The target is a response regulator receiver domain-containing protein from Haloferacaceae, possibly one domain of a longer chain. Receiver domains typically take part in signaling by accepting a phosphate on a conserved aspartate.

Target sequence: MAEDPPTVLVVEDEEAVVEAYAMWLSDVADVRTATGGREALQLVDGDVDAVLLDRRMPDLSGDETLAEIRERGFDCRVAMVTAVDPAVDVDGVNASFDTYLTKPVTKEEIVDAVGELLERPIRDGADGG

The starting binder is a 63-residue minibinder.

Starting design: NNYYSKEEKKEIVKEARKIFKENGGSEDAFLQFVVYFYQVSKEDPENADEYLVEFLLELLKKR

Predicted complex (target, then binder):
Amino acid sequence: MAEDPPTVLVVEDEEAVVEAYAMWLSDVADVRTATGGREALQLVDGDVDAVLLDRRMPDLSGDETLAEIRERGFDCRVAMVTAVDPAVDVDGVNASFDTYLTKPVTKEEIVDAVGELLERPIRDGADGG
Amino acid sequence: NNYYSKEEKKEIVKEARKIFKENGGSEDAFLQFVVYFYQVSKEDPENADEYLVEFLLELLKKR
Repeated sequence: MAEDPPTVLVVEDEEAVVEAYAMWLSDVADVRTATGGREALQLVDGDVDAVLLDRRMPDLSGDETLAEIRERGFDCRVAMVTAVDPAVDVDGVNASFDTYLTKPVTKEEIVDAVGELLERPIRDGADGG
Repeated sequence: NNYYSKEEKKEIVKEARKIFKENGGSEDAFLQFVVYFYQVSKEDPENADEYLVEFLLELLKKR
């Protein structure tokens, strides 16, 4: 049985990094790429299952981009890619991302994060039923 | 403060690609270097040279 690949939007201002992420994910997802928050907002829609979102970007930050994604009513799963050490008490309670990755990231970490995002249901309290 | 200009970053990546090809490095290992280099240069520029040297040395040891 062929499974439909998920759609993953990769948002990162460095083109070389975007291309690396896209190549790493090409075996497991249909990848859309954006090199900024404004471009990401043009590409996000109801078909996007997960977003890898760089936090520090010059035109629109990852936090601002995520806030706009949620304001538009999209509930795709989001991993924020950030330099902040996970041990730092960064207030993520009001942030609408589902998890985060600490730079520098590896291929394995990127692929695993996408897999985790897509294995969990987006709906509150949803089970397999 | 970016430690490397955009042009310098592109040249470093070109040189790294040659090093990986000459030492039998995989495409994934090269892409790992690219991600590492850009992320360290952007997020921790004060330490970028130290991280770059350590990472390249590890890659050369592993081939």

Its second helix did most of the work. On the binder, Leu31 and Val35 lay against the target's Trp24, with Leu31 also on Ala20 and Met23 and Val35 on Tyr21. Val34 and Tyr38 covered the target's Ala16, and Tyr36 sat on Pro104. Around this greasy patch ran a polar rim: binder Asp28 paired with target Lys107, Gln32 and Gln39 hydrogen-bonded to the target's loop backbone at Val105, and Lys42 and Glu43 made salt bridges. From helix 1, Lys9 paired with the target's Glu14. Structures and affinity changes alike are a model's computed estimates; nothing here was measured in a laboratory.

## Round 1

The swaps were Val35Thr/Tyr36Ile/Glu43Tyr. Val35 packed on the target's Tyr21 and Trp24, Tyr36 on Pro104, and Glu43 bridged Arg56 and Lys103 while resting on Ala83. Predicted affinity decreased sharply, so the starting design remained the working design. Thr35 kept Trp24 but exchanged Tyr21 for Val17, Ile36 stayed on Pro104, and Tyr43 lay on Arg56 and Ala83 with no salt bridge. One likely contributor is threonine's polarity, a poorer match than valine for the aromatic Trp24.

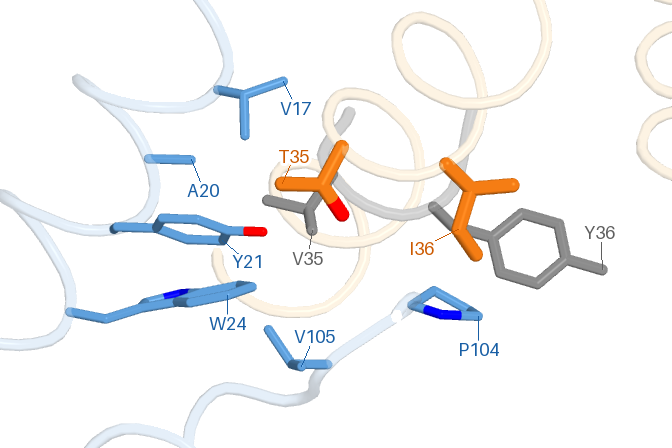
Val35Thr and Tyr36Ile near target residues Tyr21, Trp24 and Pro104, with the old side chains in gray, the new ones in orange and the target's residues in blue. Throughout, dashed lines are the polar contacts of just the one model drawn; the text goes by what most predictions agree on, which may be fewer bonds.

## Round 2

Arg17Lys/Glu27Ile/Glu43Ile/Tyr51Lys came next. Binder residues 17 and 51 had no steady target contact, and Glu27 only grazed Met23. Glu43 held its salt bridges to the target's Arg56 and Lys103. With these four swaps predicted affinity increased, and all were carried into the working design. Ile43 still packed on Ala83 and Lys103, while binder Gln39 and Val40 now reached Pro104. Lys42 let go of Asp54 and Arg56 and paired with Glu14. Isoleucine's greasy side chain may suit Ala83 better than a charged one, though the round doesn't separate it from its companions.

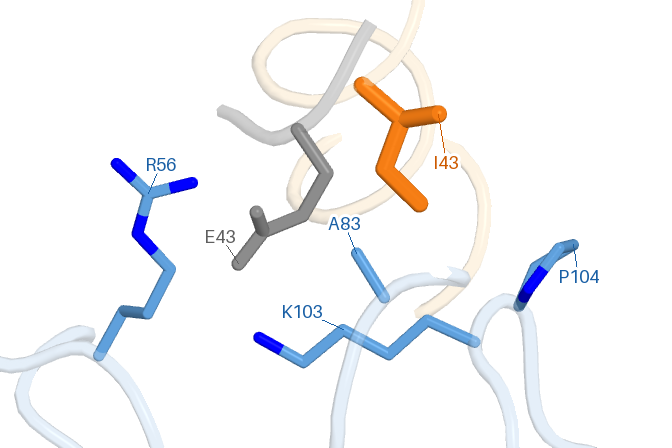
Glu43Ile beside target residues Arg56, Ala83, Lys103 and Pro104.

## Round 3

This round combined Lys6Glu/Val40Trp/Leu56Phe. Only Val40 touched the target, packing on Pro104; residues 6 and 56 were clear of it. The model expected a decrease in affinity, and the working design stayed as it was. Trp40 still packed on Pro104, and the other two positions remained out of contact, so the contacts don't explain the loss.

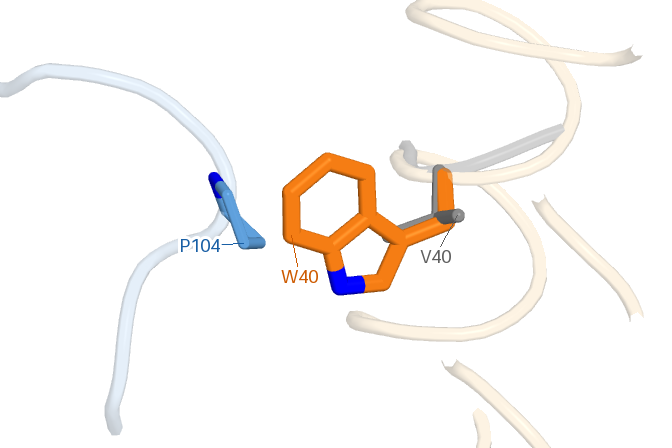
Val40Trp against the target's Pro104.

## Round 4

Leu31Met/Tyr38Asn/Gln39Asp altered three contact residues in the binder's second helix. Leu31 covered the target's Ala20, Met23 and Trp24; Tyr38 lay on Glu14, Ala16 and Val17; Gln39 hydrogen-bonded to Tyr21 and the Val105 backbone and packed on Lys103 and Pro104. A large decrease in predicted affinity followed, and none of the swaps was kept. Met31 held the same three neighbors. Asn38 lost Ala16, and Asp39 gained a salt bridge with Lys103 but gave up the hydrogen bond to Tyr21. Asparagine, small and polar, is probably a weak substitute for tyrosine's broad ring.

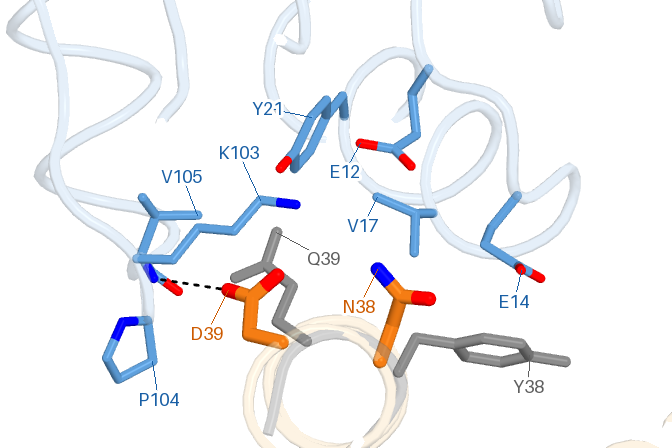
Gln39Asp and Tyr38Asn near target residues Glu14, Val17, Tyr21, Lys103 and Val105.

## Round 5

The swaps were Leu31Val/Val34Phe/Ile43Met. On the target, Leu31 packed on Ala20, Met23 and Trp24, Val34 on Ala16, and Ile43 on Ala83 and Lys103. Predicted affinity fell a long way, leaving the working design unchanged. Val31 and Phe34 kept their partners, and Met43 added Pro104. Elsewhere, though, binder Asp28 lost its packing on Lys107, and Val35 lost Tyr21. Phenylalanine's extra bulk beside Ala16 may have disturbed these neighbors.

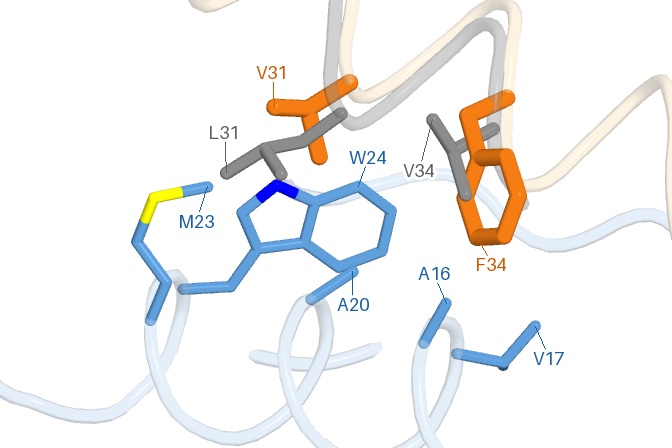
Leu31Val and Val34Phe near target residues Ala16, Ala20, Met23 and Trp24.

## Round 6

Lys6Glu returned, now with Gly25Lys and Asp49Ala. None of the three original residues had a steady contact with the target. Predicted affinity increased, and the trio joined the working design. The new side chains made no steady contact either, so the interface offers no explanation. Lys6Glu had also been present in Round 3, which makes it an unlikely cause of that round's loss.

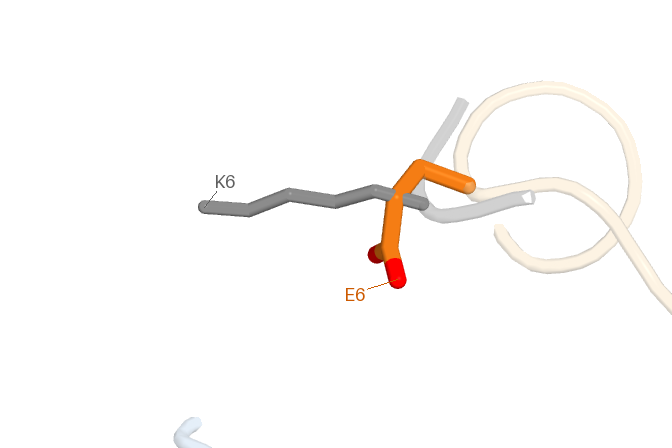
Lys6Glu on the binder's first helix, with no target residue close enough to be drawn.

## Round 7

Tyr4Leu/Phe37Leu/Leu52Ser were also changes away from the target; none of the original residues touched it steadily. The model again predicted an increase in affinity, and all three swaps were carried forward. Leu4, Leu37 and Ser52 remained out of contact. Any benefit would have to be indirect, and the contacts don't show how it arose.

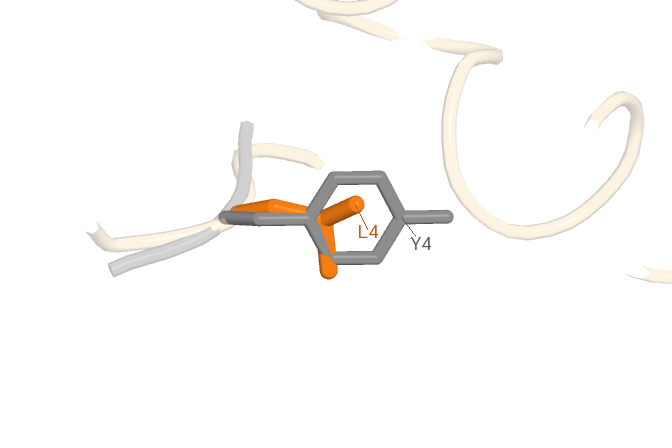
Tyr4Leu near the start of the binder, with no target residue close enough to be drawn.

## Round 8

Gln32Glu/Ile43Glu/Ala49Asp put acidic residues at three positions. Gln32 packed on the target's Trp24 and Thr106 and hydrogen-bonded to the backbone of Val105 and Lys107. Ile43 rested on Lys103, and Ala49 touched nothing on the target. Affinity was predicted to decrease, so the working design was retained. Glu32 lost the Val105 backbone bond, while Glu43 regained salt bridges with Arg56 and Lys103. Binder Gln39 and Val40 came away from Pro104. An acid at 32 can't donate a hydrogen bond as glutamine's amide can, which may be part of the cost.

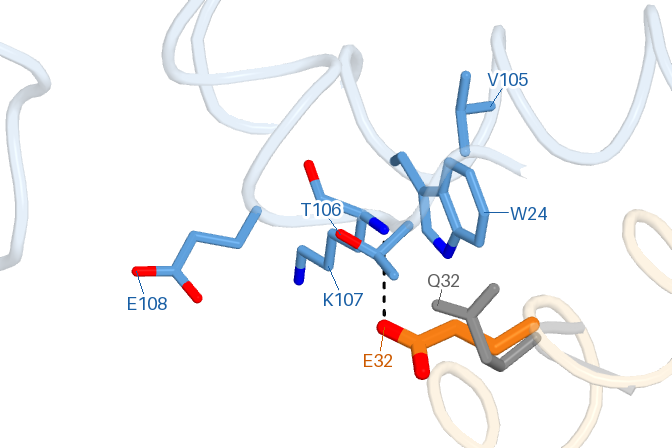
Gln32Glu near target residues Trp24, Val105, Thr106 and Lys107.

## Round 9

Here the swaps were Asp28Ser/Leu31Tyr/Tyr38Leu/Gln39Leu. Asp28 paired with the target's Lys107, Leu31 packed on Ala20, Met23 and Trp24, Tyr38 covered Glu14, Ala16 and Val17, and Gln39 bonded to Tyr21 and the Val105 backbone. The result was a large predicted decrease in affinity, and the working design stood. The binder also settled into a different pose. Tyr31 found new partners, including hydrogen bonds to Tyr21 and the Val105 backbone, but Ser28 barely reached Glu14 and Leu39 barely reached Met23. Serine has no charge to pair with Lys107, a plausible part of the loss.

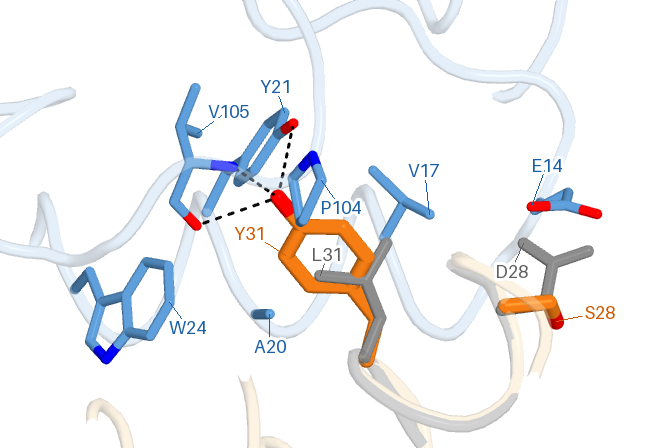
Leu31Tyr and Asp28Ser near target residues Glu14, Tyr21, Trp24 and Val105, with the old binder laid onto the new pose.

## Round 10

Lys9His/Gln32Ile/Gln39Val/Val40Leu were tried together. Lys9 no longer had a steady target contact. Gln32 and Gln39 supplied the hydrogen bonds to the target's loop backbone, and Val40 packed on Pro104. Predicted affinity dropped heavily, and the swaps were discarded. The model could not place this variant reliably, so its new contacts can't be read. Isoleucine and valine side chains cannot hydrogen-bond, which probably hurt at positions 32 and 39.

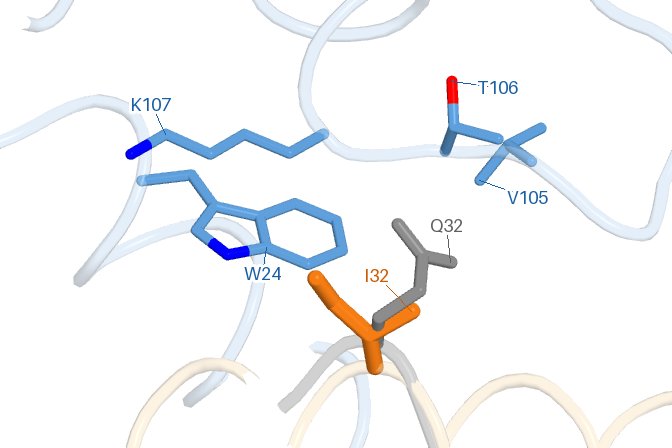
Gln32Ile near target residues Trp24, Val105, Thr106 and Lys107, with the variant laid onto the earlier design's pose.

## Round 11

The combination was Asp28Leu/Tyr36Ile/Lys42Tyr. Asp28 paired with the target's Lys107, Tyr36 packed on Pro104, and Lys42 made salt bridges with Asp13 and Glu14. These swaps brought a steep decrease in predicted affinity, and the working design did not change. Leu28 and Ile36 made only marginal contacts, while Tyr42 moved onto Arg56. The likeliest reason is charge: neither leucine nor tyrosine could replace the lost salt bridges.

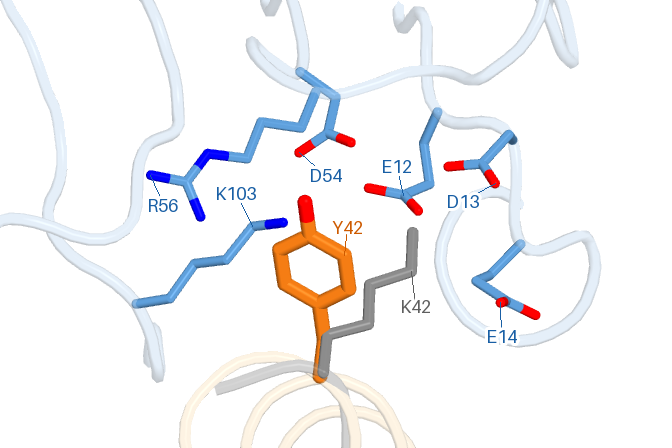
Lys42Tyr near target residues Asp13, Glu14 and Arg56.

## Round 12

Asp28Ala/Leu31Phe/Tyr36Phe/Gln39Leu again spanned the second helix. The original residues gave the salt bridge to the target's Lys107, the packing on Trp24 and on Pro104, and the hydrogen bonds to Tyr21 and the Val105 backbone. Predicted affinity was much lower, so nothing was carried forward. No trustworthy pose emerged from which to read new contacts. Alanine has no charge for Lys107 and leucine no hydrogen-bonding group, so the loss of polar partners is a reasonable inference.

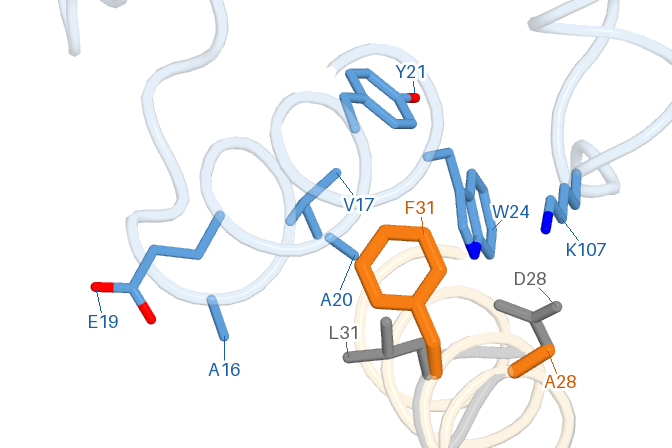
Leu31Phe and Asp28Ala near target residues Ala20, Trp24 and Lys107, with the variant laid onto the earlier design's pose.

## Round 13

Glu6Gln/Lys9Ala/Leu31Phe/Tyr36Leu followed. Glu6 sat near the target's Glu14, a like charge, and Lys9 had no steady contact. Leu31 packed on Ala20, Met23 and Trp24, and Tyr36 on Pro104. The prediction was a decrease in affinity, though not a drastic one, and the working design held. Phe31 kept its partners and added Glu19, while Leu36 still packed on Pro104. With so much preserved, the contacts don't account for the loss.

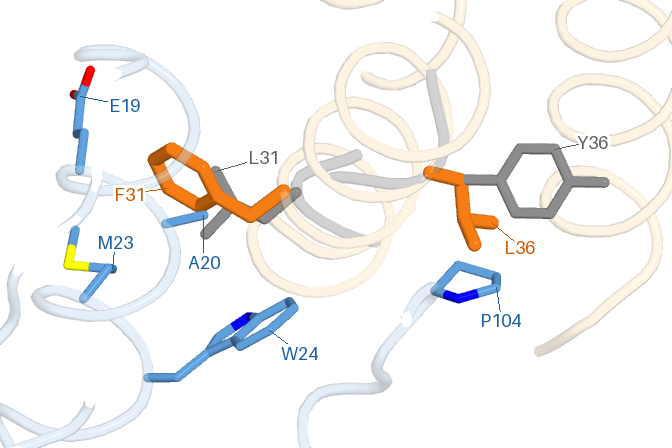
Leu31Phe and Tyr36Leu near target residues Glu19, Ala20, Met23, Trp24 and Pro104.

## Round 14

The swaps were Val34Met/Val35Ile/Gln39Arg. Val34 lay on the target's Ala16, Val35 on Tyr21 and Trp24, and Gln39 bonded to Tyr21 and the Val105 backbone while packing on Lys103 and Pro104. Affinity was predicted to decrease greatly, and the working design was kept. Ile35 gained Val17 and Ala20, but Arg39 lost Pro104 and the Val105 backbone. Binder Asp28 also lost its salt bridge with Lys107. Arginine's positive charge beside Lys103 is a likely drawback.

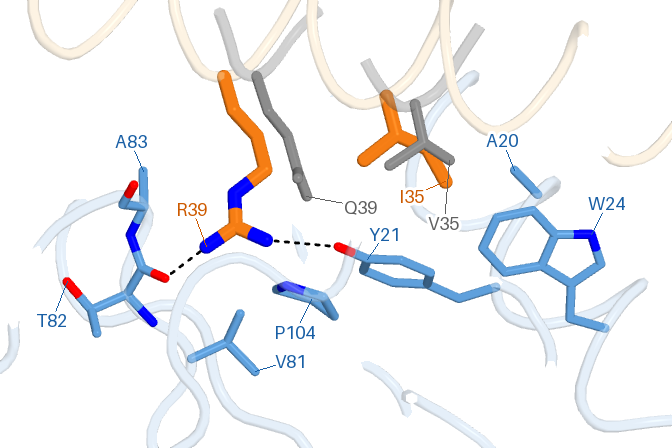
Gln39Arg and Val35Ile near target residues Ala20, Tyr21, Trp24 and Pro104.

## Round 15

Glu6Lys/Leu31Trp/Gln32Phe came next. Glu6 sat near the target's Glu14, Leu31 packed on Ala20, Met23 and Trp24, and Gln32 joined packing on Trp24 and Thr106 to two backbone hydrogen bonds. A large decrease in predicted affinity left the working design in place. Trp31 added Glu19 to its old partners, and Phe32 kept its packing but lost both hydrogen bonds. Phenylalanine's nonpolar side chain could not replace them, which probably mattered.

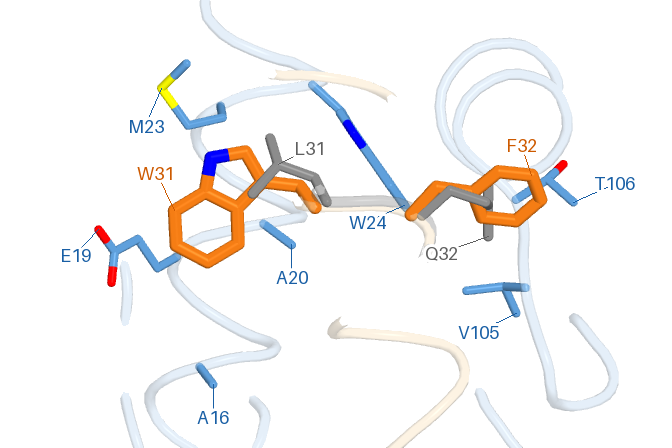
Leu31Trp and Gln32Phe near target residues Glu19, Ala20, Met23, Trp24 and Thr106.

## Round 16

Gln32Leu/Gln39Arg/Arg63Gln changed both glutamines that bonded to the target's loop backbone, plus Arg63, which had no steady contact. Again predicted affinity decreased by a large margin, and the working design was unaltered. The variant's pose was too uncertain to give new contacts. Leucine cannot form glutamine's side-chain hydrogen bonds, a probable weakness at 32.

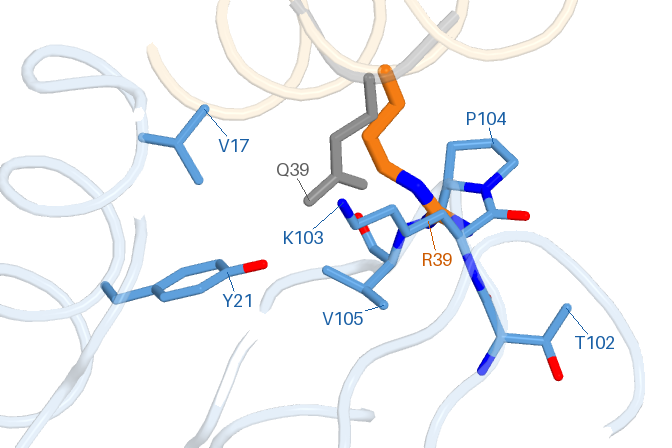
Gln39Arg near target residues Tyr21, Lys103, Pro104 and Val105, with the variant laid onto the earlier design's pose.

## Round 17

This set was Val35Met/Tyr36Phe/Gln39Leu/Lys42Arg. Val35 packed on the target's Tyr21 and Trp24, Tyr36 on Pro104, Gln39 bonded to Tyr21 and the Val105 backbone, and Lys42 bridged Asp13 and Glu14. Predicted affinity was far lower, and the swaps were dropped. No dependable pose was available. Arginine preserves the positive charge at 42, so the loss of glutamine's hydrogen bonds at 39 is a more plausible contributor.

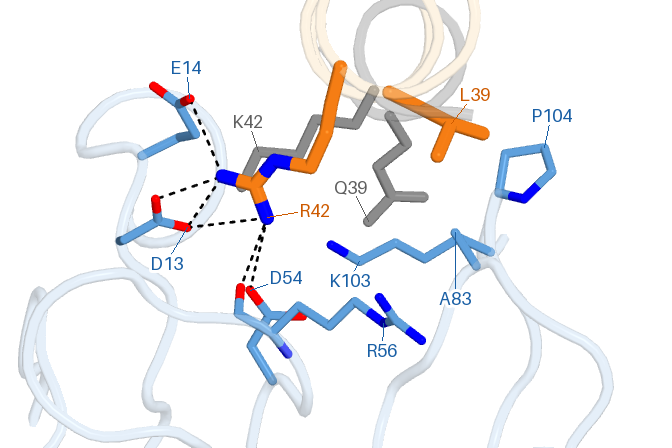
Lys42Arg and Gln39Leu near target residues Asp13, Glu14, Lys103 and Pro104.

## What this target wants

The best design overall was the one standing after Round 7, with a predicted affinity far above the starting design's.

Best design: NNYLSEEEKKEIVKEAKKIFKENGKSIDAFLQFVVYLYQVSKIDPENAAEKSVEFLLELLKKR

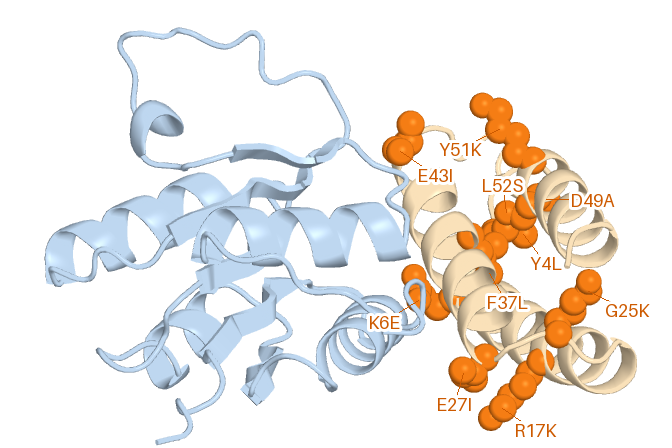
The whole final complex, with the target in pale blue, the binder in pale orange and the side chains that differ from the start as orange spheres.

The predictions favor a second helix with a greasy center and a polar rim. Leucine at binder position 31 suits the target's Ala20, Met23 and Trp24; smaller, larger and aromatic replacements all came in losing sets. Valines at 34 and 35 fit against Ala16 and the Tyr21/Trp24 pair, and tyrosines at 36 and 38 cover Pro104 and the Glu14 to Val17 stretch.

On the rim, the predictions favor an acid at 28 for Lys107, a lysine at 42 for Asp13 and Glu14, and glutamines at 32 and 39 for the loop backbone, with 39 also reaching Tyr21. Nonpolar replacements at 28, 32 and 39 are best avoided, as are charged ones at the two glutamines. At 43, isoleucine appeared in the favored design, while glutamate, tyrosine and methionine appeared only in weaker ones. Valine at 40 is the safer choice beside Pro104.

Every round changed several residues at once, so these are patterns rather than isolated effects. Two of the three predicted gains came entirely from swaps without steady target contact, so positions away from the interface also deserve attention, even though the contacts can't say why.